Engineer: The target is the BIG2 domain-containing protein from Candidatus Atribacteria bacterium HGW-Atribacteria-1.

Target sequence: MTINDTTGLISWNPTAVGSYEVTVEVFDGSESTTQSFTITVNKALLTSIEVLPSSMTLEIGESKAITSVTAYYDNGTTVNIGLKNCEYESNKSNATVSTDGVITGVSSCTASTPVTITVTYIEDSITQTDTVSVVVTNPSPG

Starting minibinder: DYDINIIPKAPGLPELSYSVKSGKLRMREKPDSEPIEVESFEVDEKTRTLTIYTPDGTFVYKAKEPSIELLEALKELIEELKEKNQ

The two are predicted to dock like this:
């Protein structure tokens, strides 16, 4: 079976949004019959992201990484997003975050005033964010 | 992300949906049915049978010509799309 020129483009380019008719004609030696299908290509839109862990505690000088960013779509599916495809921002100098999502404690803060690390993912001009709450503590005596 | 939906016009065949980023293949027995994740499917040209394996069970459809040949081509298309998403 082959797909016509338009559907052939669809088979190689999944971003070609549209509705396409495919018709197959089969001859069984005495009669011809047809069957057709509609192929639709639609965008599935990003609805939210979830970052794990949602919180962490670090001693000064300690680093821990974000372990996952999960994207949720309006078609009910999810995708694990590569950490390098996200943007990261710390709202306070008490903790820093690398471009790979590694969080490092720099100076102590109280649990009532944690650092917020914001993770941002953009797809199809849709921006979604989630946060990691970080408490940075002084090392224990020893 | 993108959904590729395959909607047969012939009665008695399921709709198939492939989500490009997630790589998930799902089926609906009827247009109003809840989608079911497809683990795999087979097309047997000799018996003209589409078999769909899901966690909820196995679904078997007997297709008239030319539907089975189209489903073979679509199976190959889905496999090609999965390879390109690697």
């Amino acid at each position: 079976m082959t797909i016509n020129d338009t559907t052939g483009l669809i088979s190689w380019n999944p971003t070609a949004v549209g509705s396409y008719e495919v018709t197959v004609e089969v001859f069984d030696g005495s009669e011809s019959t047809t069957q057709s299908f509609t192929i639709t290509v639609n965008k599935a839109l990003l609805t939210s992201i979830e970052v794990l862990p949602s919180s962490m505690t670090l001693e000064i000088g300690e680093s821990k990484a974000i372990t996952s960013v999960t994207a949720y779509y309006d078609n009910g599916t999810t995708v694990n997003i590569g950490l390098k495809n996200c943007e990261y921002e710390s709202n306070k100098s008490n903790a820093t975050v690398s471009t790979d999502g590694v969080i490092t404690g720099v100076s102590s803060c109280t649990a009532s005033t944690p650092v917020t690390i914001t993770v941002t993912y953009i797809e199809d001009s849709i921006t979604q964010t989630d946060t990691v709450s970080v408490v940075v503590t002084n090392p224990s005596p020893g | 992300d993108y959904d590729i939906n395959i909607i047969p016009k012939a009665p008695g065949l399921p709709e198939l949906s492939y989500s490009v980023k997630s790589g998930k293949l799902r089926m609906r027995e009827k247009p109003d049915s809840e989608p079911i994740e497809v683990e795999s499917f087979e097309v047997d040209e000799k018996t003209r049978t589409l078999t769909i394996y899901t966690p909820d069970g196995t679904f078997v459809y007997k297709a008239k010509e030319p539907s089975i040949e189209l489903l073979e081509a679509l199976k190959e298309l889905i496999e090609e799309l999965k390879e390109k998403n690697q």

Analyst: The target-binder complexes are models, and every binding outcome is predicted from them rather than measured.

Engineer: How does the binder variant Tyr2Asp/Ser19His/Pro66Leu/Leu70Phe stack up against the start?

Analyst: Far behind in predicted binding. Originally, binder Tyr2 rests against target Pro14, Thr15, Val17 and Lys43, Pro66 against target Val26 and Gln35, and Leu70 against target Val24 and Phe37, while Ser19 makes little contact. The variant has no reliable pose. Losing the aromatic ring may matter, but no edit can be singled out.

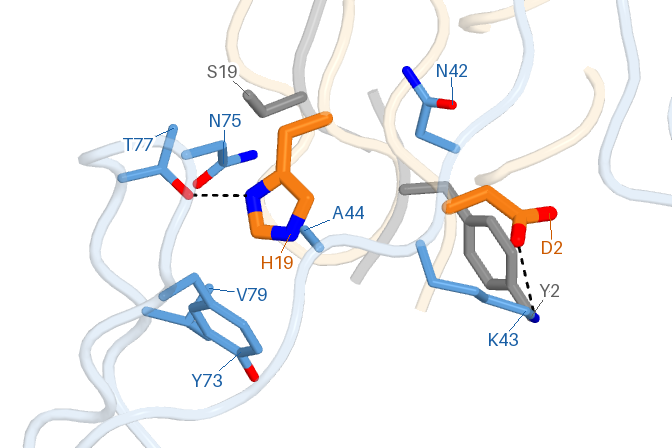
Tyr2Asp and Ser19His near target Lys43, Asn75 and Thr77, with old side chains gray, new ones orange and target residues blue. These views use one predicted model apiece and draw its polar contacts as dashes; the text follows the consensus of the predictions, so the two can differ.

Engineer: Rate Pro8Ile: helps, hurts, or neutral?

Analyst: It hurts predicted binding. Pro8, in the binder's first strand, only grazes target Ser36 and Phe37, and the variant's placement is uncertain. Proline may contribute more through backbone shape than through contact.

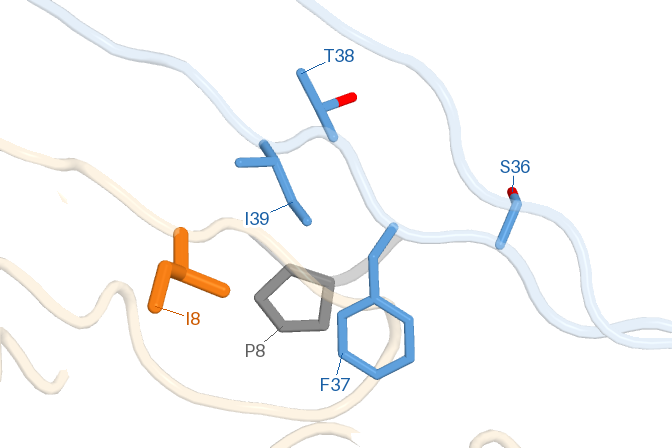
Pro8Ile overlaid on the parent's pose, beside target Ser36 and Phe37.

Engineer: Is binding preserved, improved, or reduced following Ile4Ser?

Analyst: Sharply reduced in the prediction. Ile4, also in the first strand, lightly touches target Pro14, Ile39, Thr40 and Val41. With serine, no dependable pose emerges. A small polar group probably suits this largely nonpolar patch poorly.

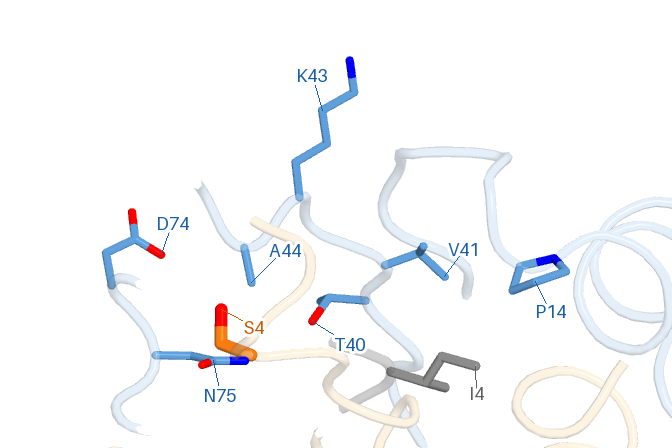
Ile4Ser overlaid on the parent's pose, near target Pro14, Thr40 and Val41.

Engineer: How does Lys21Asn compare with the parent sequence?

Analyst: It is predicted to fall far behind. From a binder loop, Lys21 lies against target Val79, hydrogen-bonds to Tyr121 and forms a salt bridge with Glu123. Shorter, neutral asparagine presumably cannot replace these contacts, though its placement is unresolved.

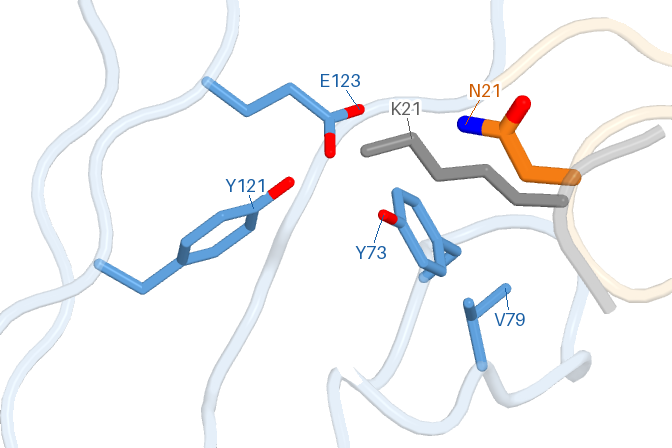
Lys21Asn beside target Val79, Tyr121 and Glu123.

Engineer: Does Arg26Val help, hurt, or make no difference?

Analyst: It hurts modeled binding badly. Arg26, in the binder's third strand, hydrogen-bonds to the backbone of target Asn75. Valine's side chain cannot make that bond, and the variant cannot be placed reliably.

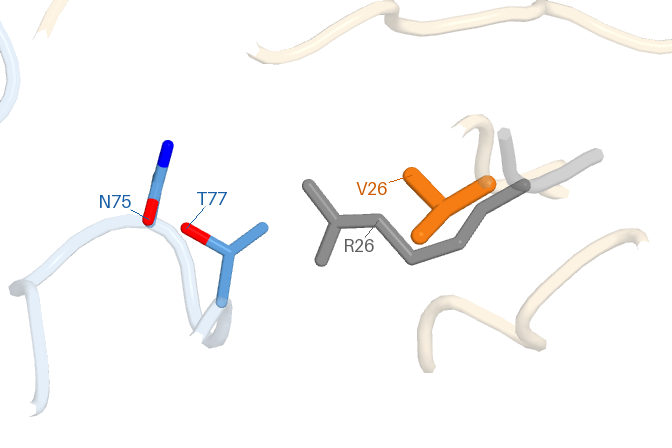
Arg26Val near target Asn75 and Thr77.

Engineer: What happens to binding with Asp3Asn?

Analyst: It is predicted to improve, and this becomes the parent sequence. Both residues pair backbones with target Asn42, and both touch and hydrogen-bond to target Asn75. Elsewhere, binder Asp1, Asn5 and Glu65 gain hydrogen bonds to target Asn75, Asn42 and Gln35 respectively, while binder Pro66 loses its packing. The neutral amide may let the first strand settle more favorably.

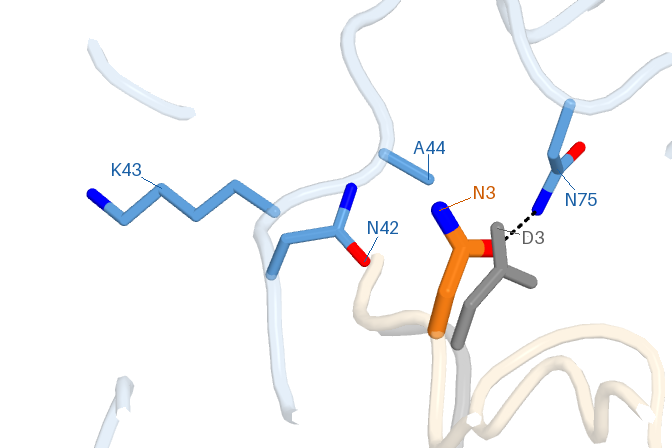
Asp3Asn beside target Asn42 and Asn75.

Engineer: Where does Lys21Leu stand against that parent sequence?

Analyst: Far behind, by prediction. Binder Lys21 now just rests against target Glu123, whereas leucine touches target Val79. Nonpolar contact apparently does not make up for losing lysine.

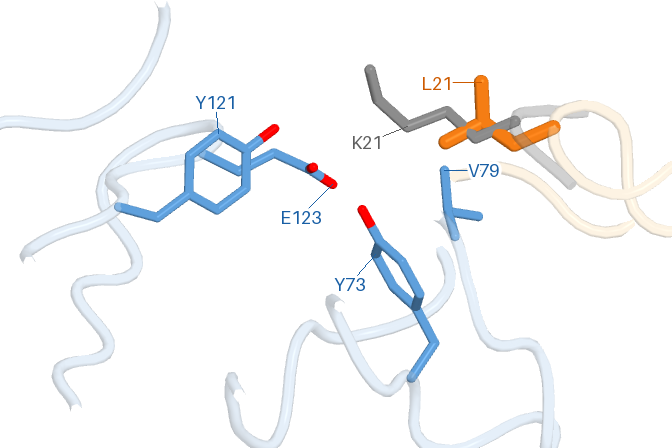
Lys21Leu near target Val79 and Glu123.

Engineer: How would you rate Asp1Glu/Ile7Leu/Lys9Arg/Glu80Arg?

Analyst: It hurts predicted binding greatly, leaving no trustworthy pose. Binder Asp1, Ile7 and Lys9 normally pair backbones with target Ala44, Thr38 and Ser36, and Lys9 forms a salt bridge with target Glu21. Glu80, in the binder's helix, has no consistent contact. Even conservative edits might disturb the strand pairing, but their effects are not separated here.

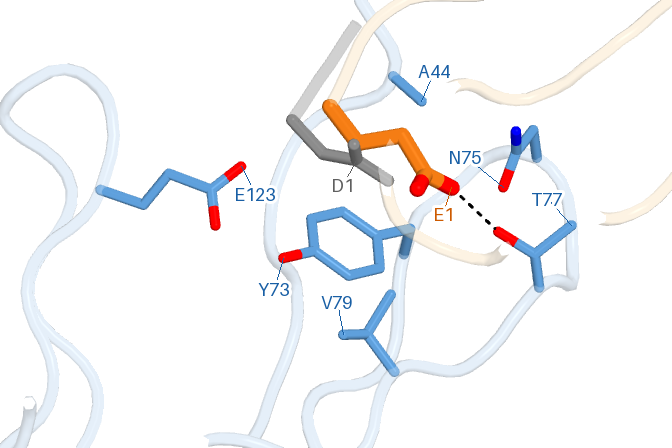
Asp1Glu near target Ala44, Tyr73 and Glu123.

Engineer: Does Arg26Glu preserve, improve, or reduce binding?

Analyst: It strongly reduces computed binding. The bond to target Asn75's backbone disappears, and glutamate finds no lasting partner. Binder Asp1 also loses contacts with target Ala44 and Asn75, and binder Asn5 its bond to target Asn42. Like valine, glutamate lacks arginine's long hydrogen-bond donor, which may explain both results.

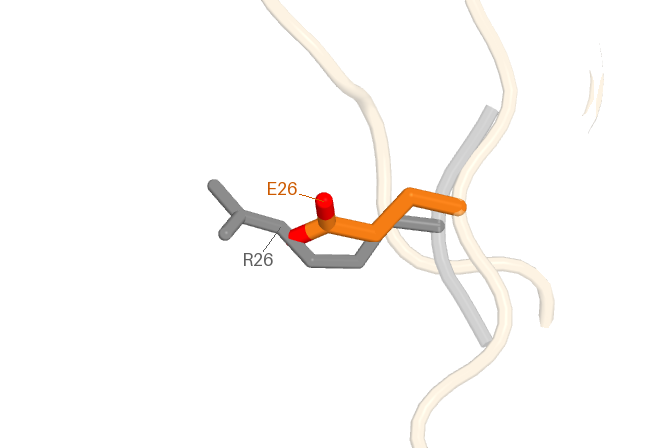
Arg26Glu, with the old binder overlaid on the new pose.

Engineer: How does Asp1Ser stack up?

Analyst: Far behind the parent sequence in modeled binding. Binder Asp1 sits against target Ala44 and Tyr73 and hydrogen-bonds to Asn75, with backbone bonds to Ala44 and Glu123. Serine could in principle keep the backbone bonds, yet its pose is uncertain, suggesting that aspartate's side chain matters.

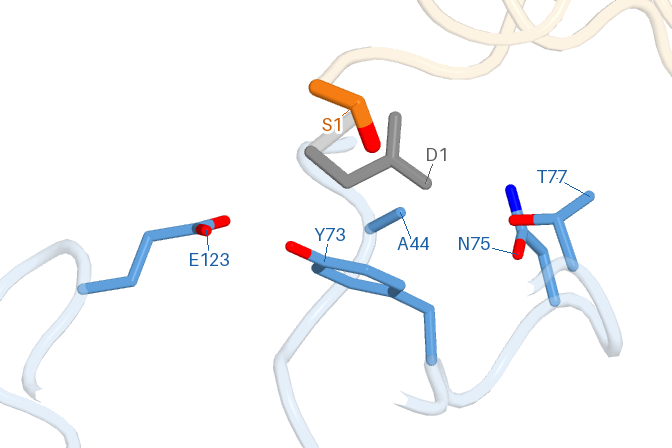
Asp1Ser beside target Ala44, Tyr73 and Asn75.

Engineer: Is Tyr2Glu helpful, harmful, or neutral?

Analyst: Very harmful to predicted binding. Binder Tyr2 lies against target Val17, Val41 and Lys43, and glutamate yields no clear pose. Despite that nearby lysine, the site seems to prefer a broad ring to a negative charge.

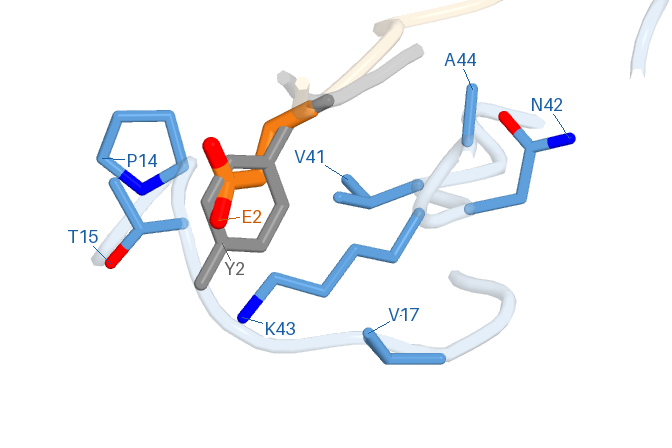
Tyr2Glu among target Val17, Val41 and Lys43.

Engineer: How does binding change following Asp1Arg/Asn5Ala/Glu65Gln/Ser67Pro?

Analyst: It is predicted to drop steeply, with no reliable placement. The edits reverse the side-chain charge at binder position 1 and remove the Asn5 amide that bonds to target Thr40 and Asn42. They also alter a binder loop where Glu65 and Ser67 hydrogen-bond to target Gln35. Any of these could contribute.

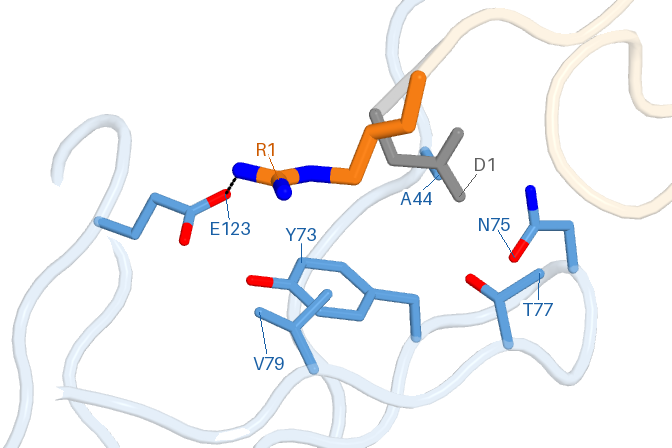
Asp1Arg near target Ala44, Tyr73 and Glu123.

Engineer: Is Lys21Arg ahead of the parent sequence, behind, or level?

Analyst: Far behind in the prediction. Where binder Lys21 only leans on target Glu123, arginine forms a salt bridge with it and touches target Val79. Those contacts do not explain the loss, but positive charge alone appears insufficient.

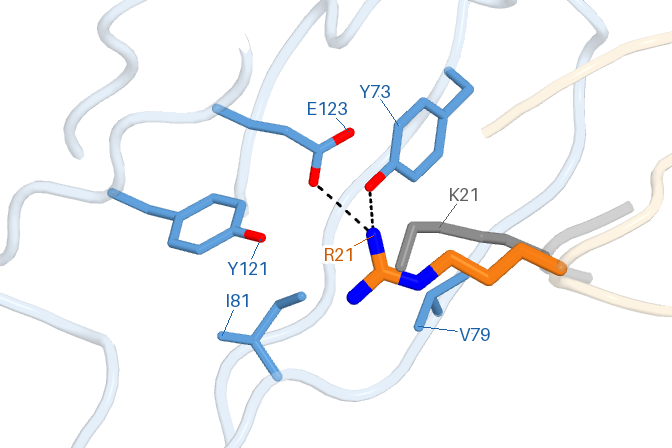
Lys21Arg beside target Val79, Tyr121 and Glu123.

Engineer: Rate Ile4Met: helps, hurts, or neutral?

Analyst: It hurts modeled binding. Methionine presses against target Pro14, Ile39 and Val41, which isoleucine only brushes. Binder Lys21 and Leu70 gain packing too, but Asp1 loses its bond to target Asn75. Taken with the serine result, this suggests a preference for a branched nonpolar side chain, which also suits a strand.

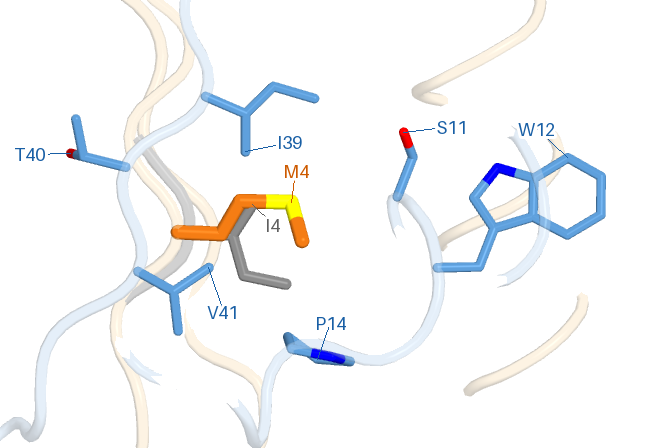
Ile4Met among target Pro14, Ile39 and Val41.

Engineer: Is binding preserved, improved, or reduced with Lys21Ser/Ser67Ala/Leu70Val/Leu74Lys?

Analyst: Greatly reduced, by prediction, and the pose is unresolved. In the parent sequence, Lys21 meets target Glu123, Ser67 meets target Val26 and Gln35, and helix residues Leu70 and Leu74 both touch target Phe37. A charge beside that ring could be costly, but replacing Lys21 might suffice by itself.

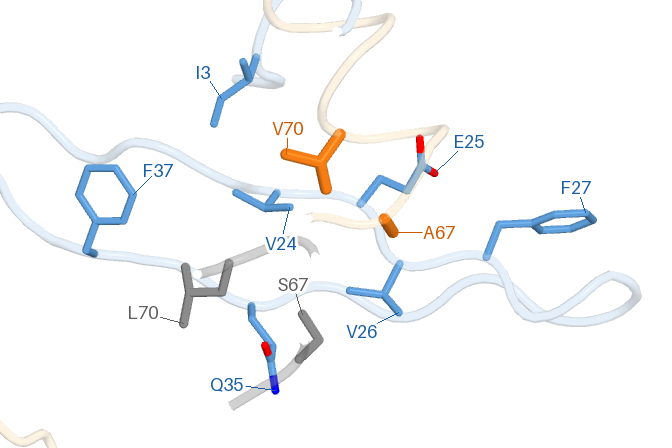
Leu70Val and Ser67Ala overlaid on the parent's pose, near target Val26, Gln35 and Phe37.

Engineer: How does Val20Trp compare?

Analyst: It comes out ahead in predicted binding and becomes the parent sequence. Valine in this binder loop has no stable contact, while tryptophan reaches target Pro14 and Thr15, probably because its large ring spans the gap. Binder Ile4 and Leu70 gain packing, and Ser19 gains a hydrogen bond to target Asn75 as binder Asp1 loses one.

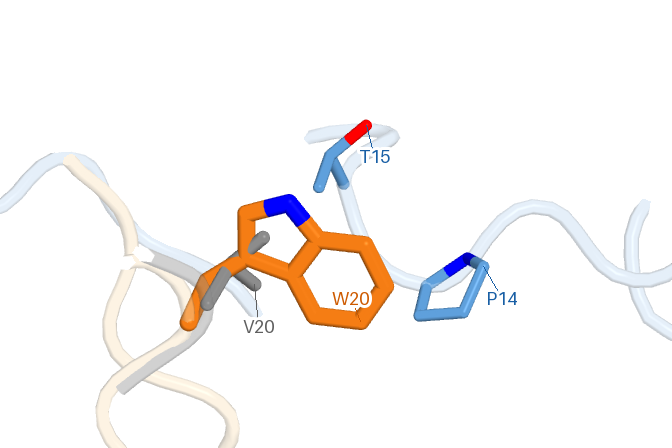
Val20Trp beside target Pro14 and Thr15.

Engineer: Does Pro66Glu/Leu70Ala/Leu74Ile/Lys84Glu help, hurt, or neither?

Analyst: It helps predicted binding, and all four edits carry forward. In the binder's helix, Lys84 touches target Pro14 and bonds to Trp12's backbone, whereas Glu84 lies against target Ser11 and Trp12 and bonds to the backbones of Trp12 and Asn13. Binder Ala70 keeps only target Gln35, giving up Ser36 and Phe37. Binder Ile74 retains target Phe37, and position 66 still just skims target Gln35. Binder Tyr2 also trades target Val17 for Pro14, Thr15 and Ala16. A carboxylate accepting backbone hydrogen bonds is a plausible benefit, but no variant isolates it.

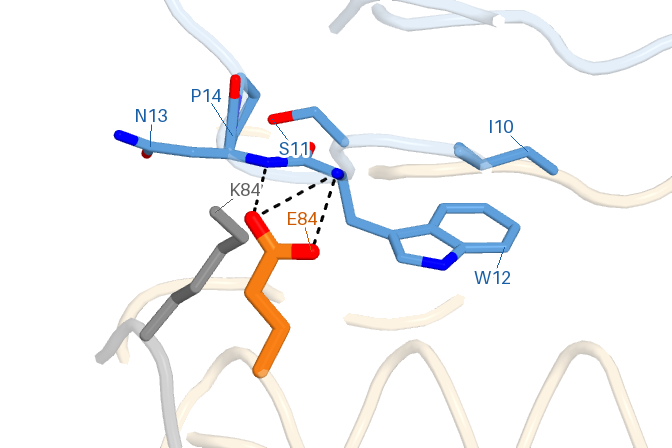
Lys84Glu near target Ser11, Trp12 and Asn13.

Engineer: What happens to binding following Trp20Val?

Analyst: It is predicted to fall sharply. Binder Trp20 now covers target Trp12, Asn13 and Pro14, and valine holds none of them. The pose shifts, and although binder Asn3 gains packing against target Asn75, binder Tyr2 loses target Pro14, Thr15 and Ala16. Tryptophan therefore seems to help position the binder.

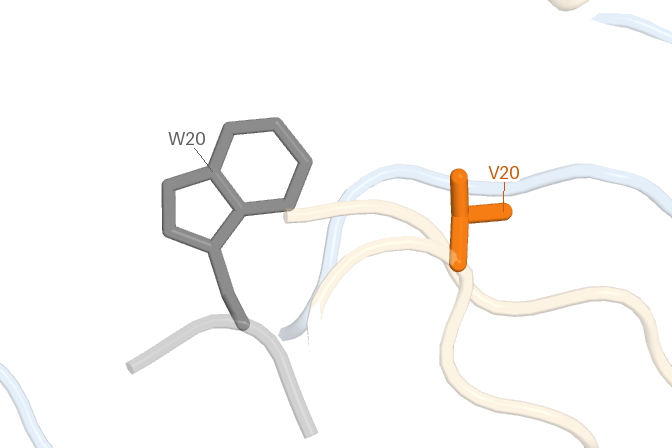
Trp20Val, with the old binder overlaid on the new pose.

Engineer: Which design is best overall?

Analyst: The one carrying Asp3Asn/Val20Trp/Pro66Glu/Leu70Ala/Leu74Ile/Lys84Glu. Its predicted binding is far better than the start's, and its interface is modeled with confidence.

Final sequence: DYNINIIPKAPGLPELSYSWKSGKLRMREKPDSEPIEVESFEVDEKTRTLTIYTPDGTFVYKAKEESIEALEAIKELIEELKEENQ

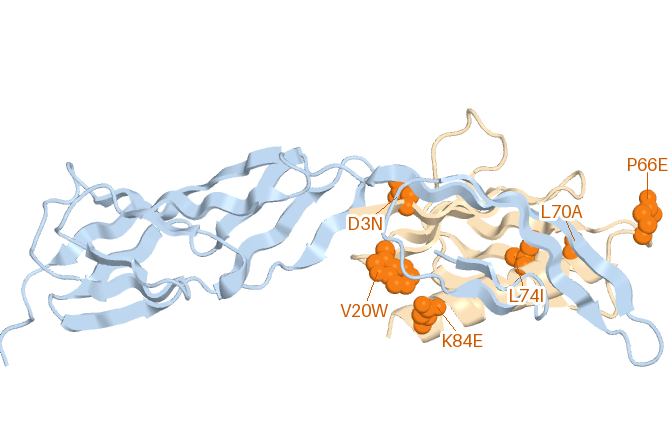
The final complex, with the target pale blue, the binder pale orange and side chains that differ from the start as orange spheres.

Engineer: What does this target want from a binder?

Analyst: The predictions favor a strand whose positions 1, 3, 5, 7 and 9 pair with the backbone of target Ala44, Asn42, Thr40, Thr38 and Ser36. Along that binder strand, they prefer aspartate at 1, an aromatic ring at 2, a neutral amide at 3, branched isoleucine at 4 and proline at 8.

Around it, they favor a large aromatic at binder position 20 against target Trp12 through Pro14, lysine specifically at 21, and arginine at 26 reaching target Asn75. The binder's helix covers target Trp12, Val24 and Phe37 with nonpolar Ala73, Ile74, Leu77 and Leu81, and its Glu84 bonds to the target backbone, though none of these helix positions is tested alone.

The predictions argue against an acid at binder position 2, serine or methionine at 4, shrinking Trp20, or replacing Asp1, Lys21 or Arg26. Extra contacts are no guarantee, since Ile4Met and Lys21Arg both add some and still lower predicted binding.